Researcher: The target is a dirigent protein from Dorcoceras hygrometricum.

Target sequence: MMGKPDMSKSFLIYSLIFVAAISGAFAKTGASKDPEPVDKWFAGLKKSLVPKFKFIEIYIQDIRGAANQTVWLVAQSNISATSPTFFGQVYLADNILTTTPKFESTRLGRAQGFGAFSDLEVPALFYSWILAFTSGEYKGSTLSISGRNQVLDYSSEFSIVGGTGHFRMASGIAIGANFLPRDARGIAVLKYTLYFTYY

Starting nanobody, numbered sequentially along the chain: EVKLVESGGGLVQPGGSLRLSCAASGSIFRFRDMGWYRQTPGKQRDLVADINYNGRTFYGDSVKGRFTISRDNTKNTVYLQMNSLKPEDTAVYYCYGFTFGDKMYWGQGTQVTVSS

Modeller: All structures and binding outcomes here are computed, not measured.

Researcher: The first design combines F98Y, F100I and G101A in the binder's CDR3. F98 lies against target R182, F100 against target F86, P123, V151 and L152, and G101 only grazes target Q89 and Y91. What happens?

Modeller: Predicted binding is improved, and this becomes the current lead. Y98 adds a hydrogen bond to the R182 backbone. I100 keeps the hydrophobic contacts and also reaches target T85, while A101 packs against target F86 and F117 and hydrogen-bonds through its backbone to target R64. The pose shifts, bringing binder I28 onto target T82 and binder F29 onto F86, though some CDR2 and framework contacts go. A snugger CDR3 may explain the gain, but no single mutation can take the credit.

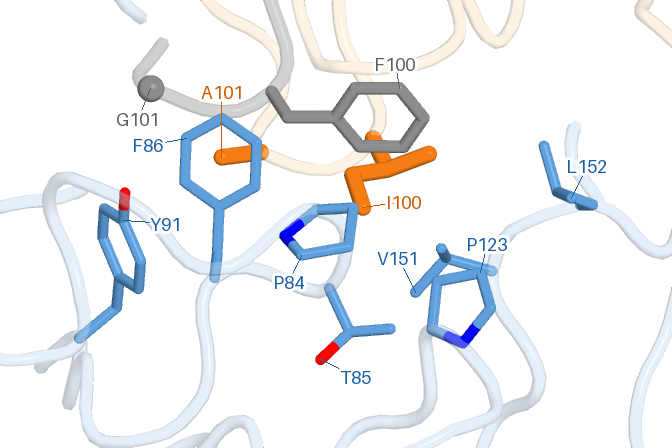
F100I and G101A near target F86, P123, V151 and L152, with old side chains in gray, new ones in orange and target residues in blue. Throughout, dashed lines are the polar contacts of just the one model drawn; the description keeps to bonds found in a majority of the models.

Researcher: What about F29W and R32D in CDR1, with N54T in CDR2? F29 rests on target F86, R32 touches target V151 and L152 and hydrogen-bonds to target N178, and N54 bonds to the L152 backbone.

Modeller: Computed binding goes down sharply, so the lead stays. The complex cannot be placed reliably, which leaves the new contacts unknown. Added bulk at 29, reversed charge at 32 or a disturbed hydrogen bond at 54 could each contribute.

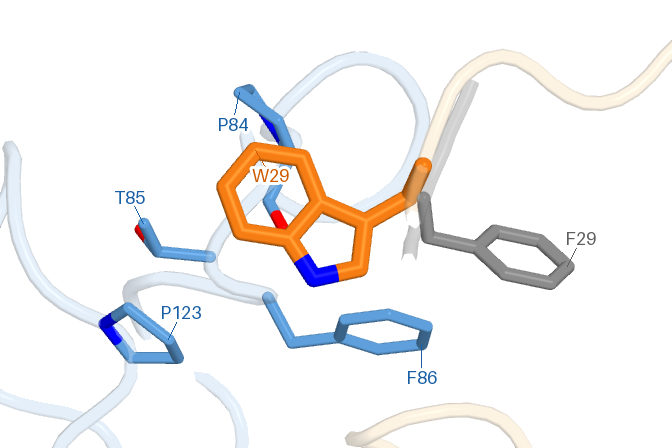
F29W laid onto the earlier design's pose, beside target P84, T85, F86 and P123.

Researcher: Binder D102, in CDR3, forms salt bridges with target R64 and R182, although it is also near the like-charged target D62. How does D102H fare?

Modeller: The predicted effect is negative. H102 touches and hydrogen-bonds to R64, but the salt bridges are gone. The pose shifts, and binder I28 and I100 lose target T82 and T85. A mostly neutral histidine probably cannot replace an acid between arginines, so D102 stays.

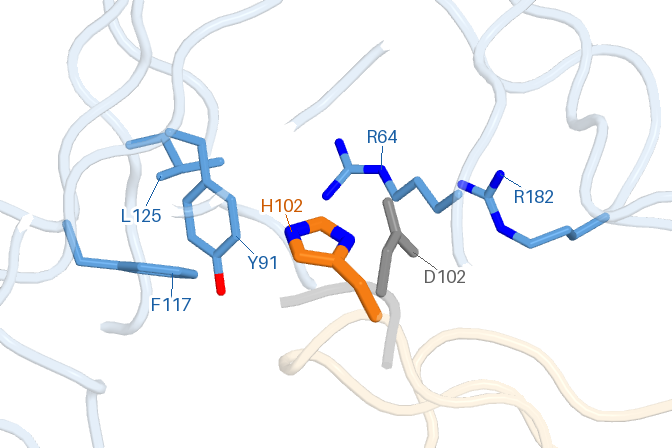
D102H among target R64, Y91, F117, L125 and R182.

Researcher: Binder D33, in CDR1, just brushes target P181. What does D33V do?

Modeller: Predicted binding is reduced, and the mutation is dropped. V33 makes no consistent contact with the target, and binder F58 loses target L180. A branched, nonpolar side chain may sit poorly in this part of the loop, though the contacts say little about why.

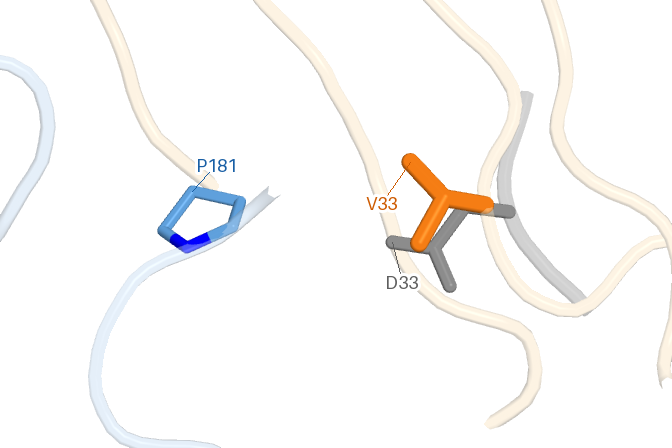
D33V beside target P181.

Researcher: And R32K alone? The binder's arginine lies along target V151 and L152 and hydrogen-bonds to target N178.

Modeller: Computed binding goes up, making this the current lead. K32 only skims those residues, while binder I100 gains target F117. Lysine keeps the positive charge with a smaller end group, which may let CDR3 settle better. The arginine's hydrogen bond appears dispensable.

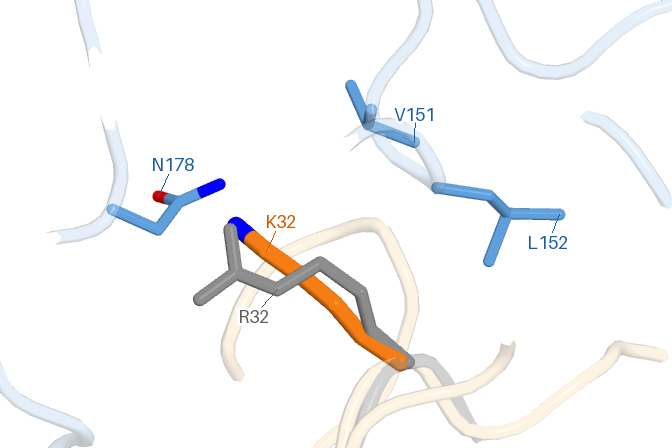
R32K near target V151, L152 and N178.

Researcher: Another design brings together Y53P, F58L and I100L. In CDR2, Y53 touches target L152, and F58 touches target L180 and P181. I100 sits among target T85, F86, F117, P123, V151 and L152.

Modeller: The predicted effect is strongly negative, and none of these is kept. P53 still meets L152 and L58 keeps P181, but L100 loses T85, F86 and F117. Binder I28 and R30 also lose contacts, and Y37 gives up a hydrogen bond to the target A184 backbone. Leucine branches farther from the backbone than isoleucine and may fit this patch less well. Proline could also strain CDR2, so the cause remains open.

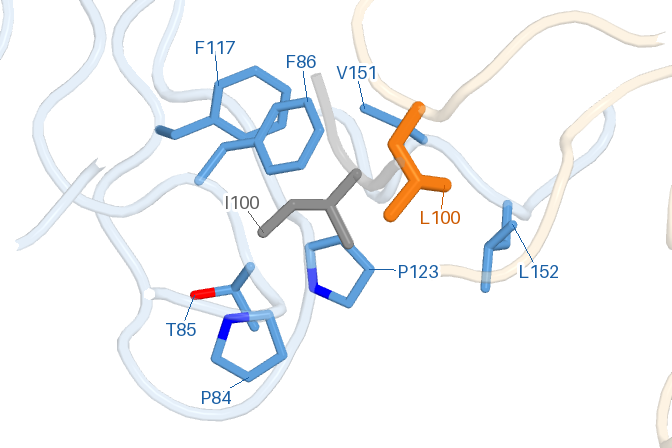
I100L in the patch around target T85, F86, F117, P123, V151 and L152.

Researcher: What about F58Y by itself, where the binder's phenylalanine lies against target L180 and P181?

Modeller: Predicted binding is essentially unchanged, so the lead keeps F58. Tyrosine touches the same residues, and its hydroxyl seems to find no useful partner.

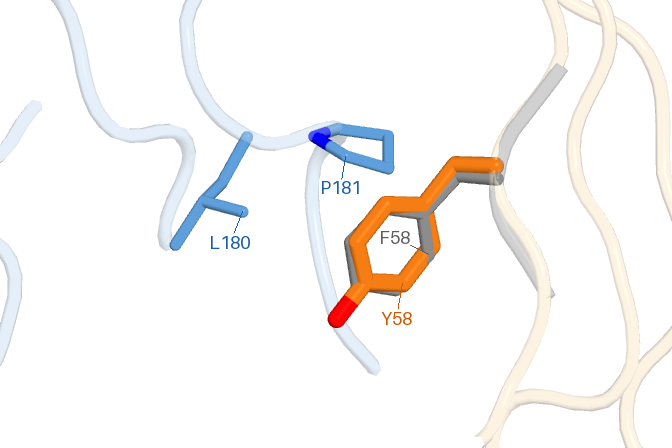
F58Y against target L180 and P181.

Researcher: Take F29Y, F58L and D102R together. Binder F29 contacts target F86, F58 contacts target L180 and P181, and D102 pairs with target R64 and R182.

Modeller: Computed binding goes down a long way, and the lead stands. Y29 adds target P84 and L58 keeps the old contacts. R102 hydrogen-bonds to target Y127, but it trades the salt bridges for a positive charge beside R64. Binder Y98 and Y37 lose their hydrogen bonds to the target backbone, and I28 leaves target T82. Charge repulsion is a likely contributor, though this design does not isolate it.

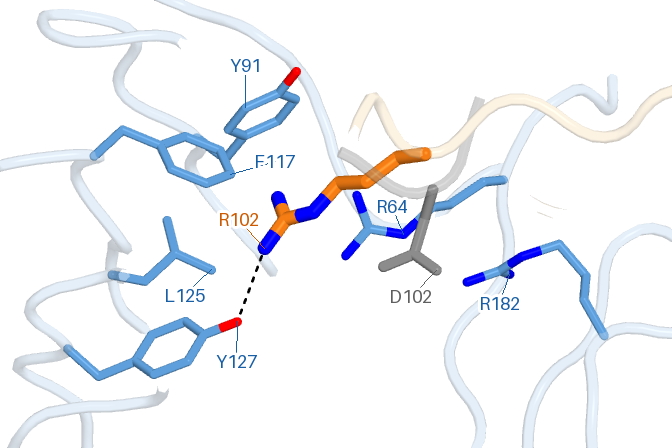
D102R among target R64, Y91, F117, L125, Y127 and R182.

Researcher: Back at binder D33, with its faint contact to target P181, what does D33N give?

Modeller: The predicted effect is positive, and N33 joins the current lead. It still hardly reaches P181. Elsewhere, binder F29 gains target P84 and I100 loses target F117, which does not clearly explain the result. Since valine also removes the charge yet fares worse than aspartate, the position may prefer a neutral residue that keeps aspartate's shape and polarity.

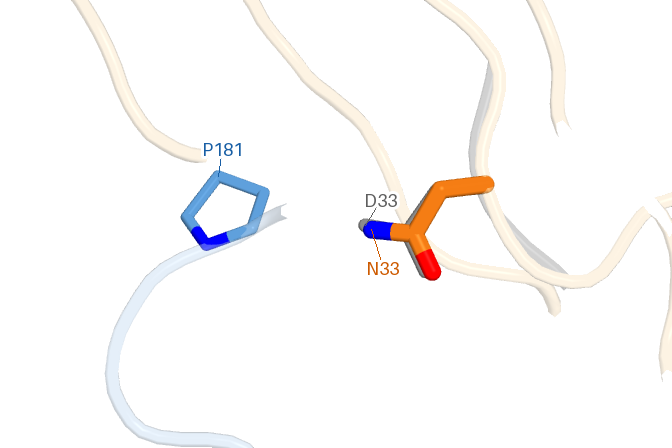
D33N next to target P181.

Researcher: In this lead, binder K32 rests against target L152. How about K32I?

Modeller: Predicted binding is reduced, so lysine stays. The binder adopts a different pose, with I32 scarcely reaching L152. Being near a hydrophobic target residue is evidently not enough to favor isoleucine, and lysine's length, flexibility or charge may matter here.

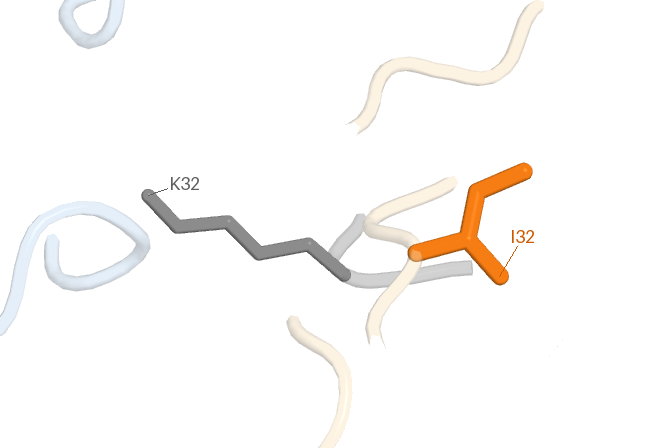
K32I with the old binder laid onto the new pose, where no target residue is close enough to be drawn.

Researcher: I100F restores the binder's starting residue. The isoleucine currently contacts target T85, F86, P123, V151 and L152.

Modeller: Computed binding goes down steeply, and I100 is retained. F100 keeps those contacts except T85, but the pose shifts. Binder I28 leaves target T82 and F29 leaves F86, although R30 gains a hydrogen bond to the target P84 backbone. The larger ring probably changes how CDR1 sits. This single mutation shows that the predictions prefer isoleucine to phenylalanine in this background.

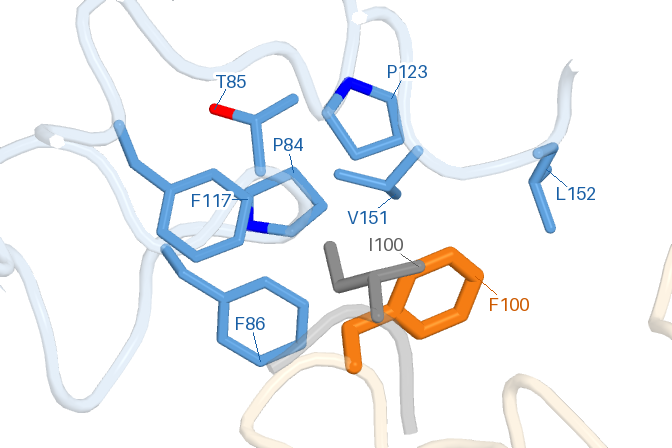
I100F among target T85, F86, F117, P123, V151 and L152.

Researcher: Binder R56, in CDR2, both lies against target Y154 and hydrogen-bonds to it. What comes of R56L?

Modeller: There is no appreciable change in predicted binding, and the lead keeps R56. Leucine still contacts Y154 without the hydrogen bond, suggesting that nonpolar contact with the ring is sufficient here.

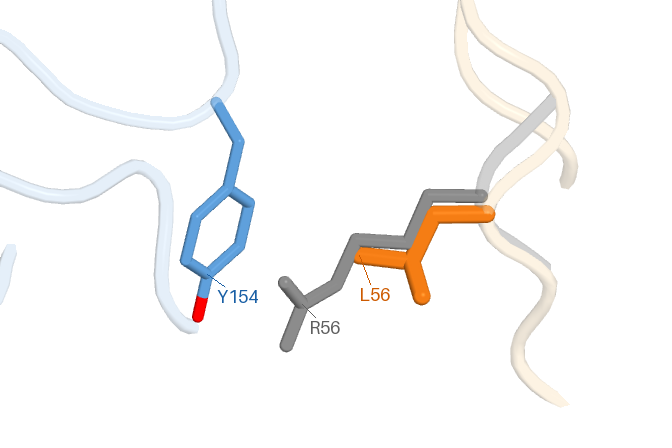
R56L beside target Y154.

Researcher: And D102M? The binder's aspartate now touches target R64 and R182, forms a salt bridge with R182 and remains near target D62.

Modeller: Predicted binding is greatly reduced, so the aspartate remains. M102 packs against R64 and target F117, but the salt bridge disappears. Binder Y98 loses its bond to the R182 backbone, though Y37 gains one, and I28 and I100 lose target T82 and T85. Taken with histidine and arginine, this suggests that the negative charge is worth more than extra hydrophobic contact, even with D62 nearby.

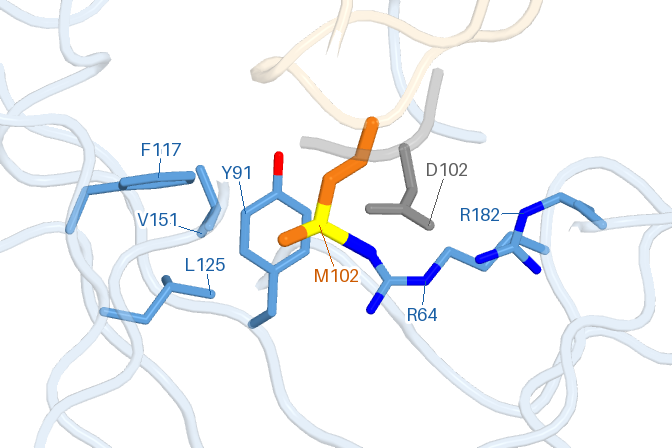
D102M surrounded by target R64, Y91, F117, L125, V151 and R182.

Researcher: Binder F58 touches target L180 in the current lead. What happens with F58V?

Modeller: Computed binding goes up, and this design takes over as the current lead. V58 gives up L180 and only grazes target P181, so new contacts do not account for the gain. A smaller side chain may ease crowding, or valine may suit the local strand. Leucine appears here only alongside other mutations, so it cannot settle the question.

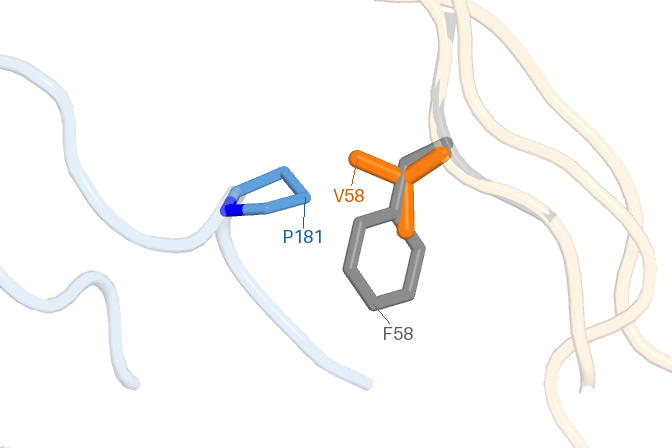
F58V near target P181, with the old binder laid onto the new pose.

Researcher: From there, what about V58Y, replacing the valine that lightly brushes target P181?

Modeller: The predicted effect is negative, and V58 stays. Y58 recovers the contact with target L180, to no net benefit. That fits the earlier tie between tyrosine and phenylalanine, as both rings seem less suitable here than valine.

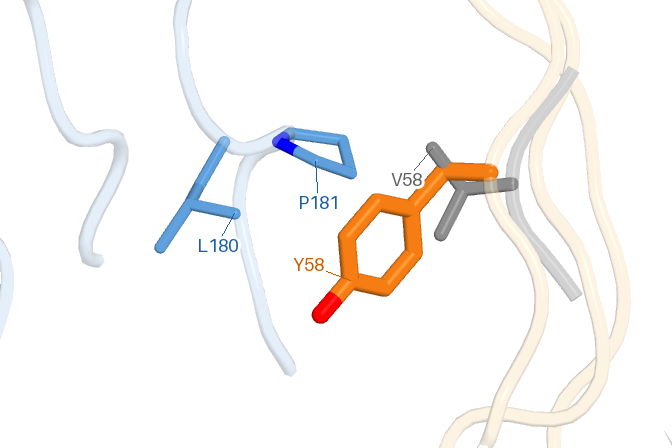
V58Y beside target L180 and P181.

Researcher: Binder I28, in CDR1, sits against target T82. How does I28Y fare?

Modeller: Predicted binding is much reduced, so I28 is kept. Y28 finds no stable contact and the pose shifts. Binder N52 gains target Y154, but F29 loses target F86, Y37 loses target A184, and Y98 loses its bond to the target R182 backbone. Tyrosine may be too bulky to sit against the short helix carrying T82, with effects that spread across the interface.

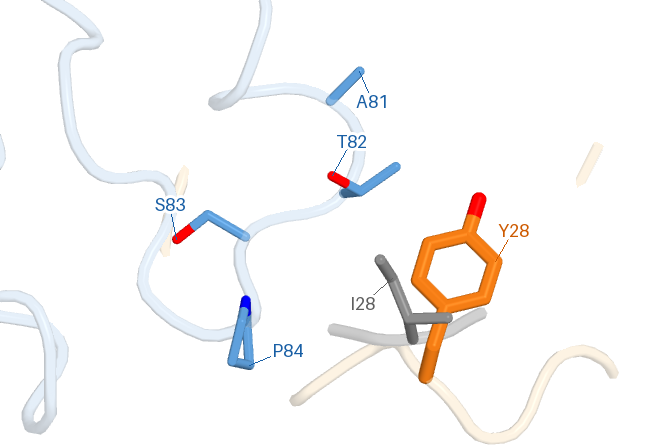
I28Y near target A81, T82, S83 and P84.

Researcher: Which design is best overall?

Modeller: The one carrying R32K, D33N, F58V, F98Y, F100I and G101A. Its predicted binding is greatly improved over the start, and its interface is modelled with confidence.

Final sequence: EVKLVESGGGLVQPGGSLRLSCAASGSIFRFKNMGWYRQTPGKQRDLVADINYNGRTVYGDSVKGRFTISRDNTKNTVYLQMNSLKPEDTAVYYCYGYTIADKMYWGQGTQVTVSS

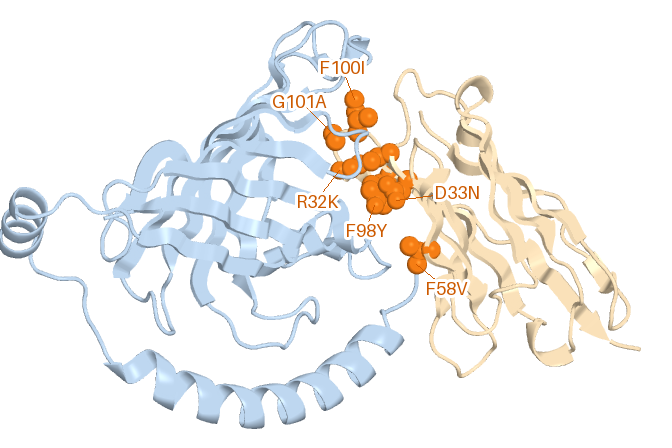
The whole final complex, with the target in pale blue, the binder in pale orange and side chains that differ from the start as orange spheres.

Researcher: What does this target want from a binder?

Modeller: The predictions favor compact hydrophobic side chains on the patch around target F86, P123, V151 and L152. Binder I100 is central, with A101 and F29 alongside and I28 against target T82. They also favor an acid at binder 102, facing target R64 and R182. Y98 bonds to the R182 backbone, and N54 to the L152 backbone, although Y98, A101, F29 and N54 are never varied alone.

At the binder's edges, the predictions prefer lysine at 32, asparagine at 33 and valine at 58, despite little direct contact, while 56 accepts arginine or leucine. They argue against aromatic rings at 28, 58 and 100, isoleucine at 32, valine at 33, and giving up the negative charge at 102.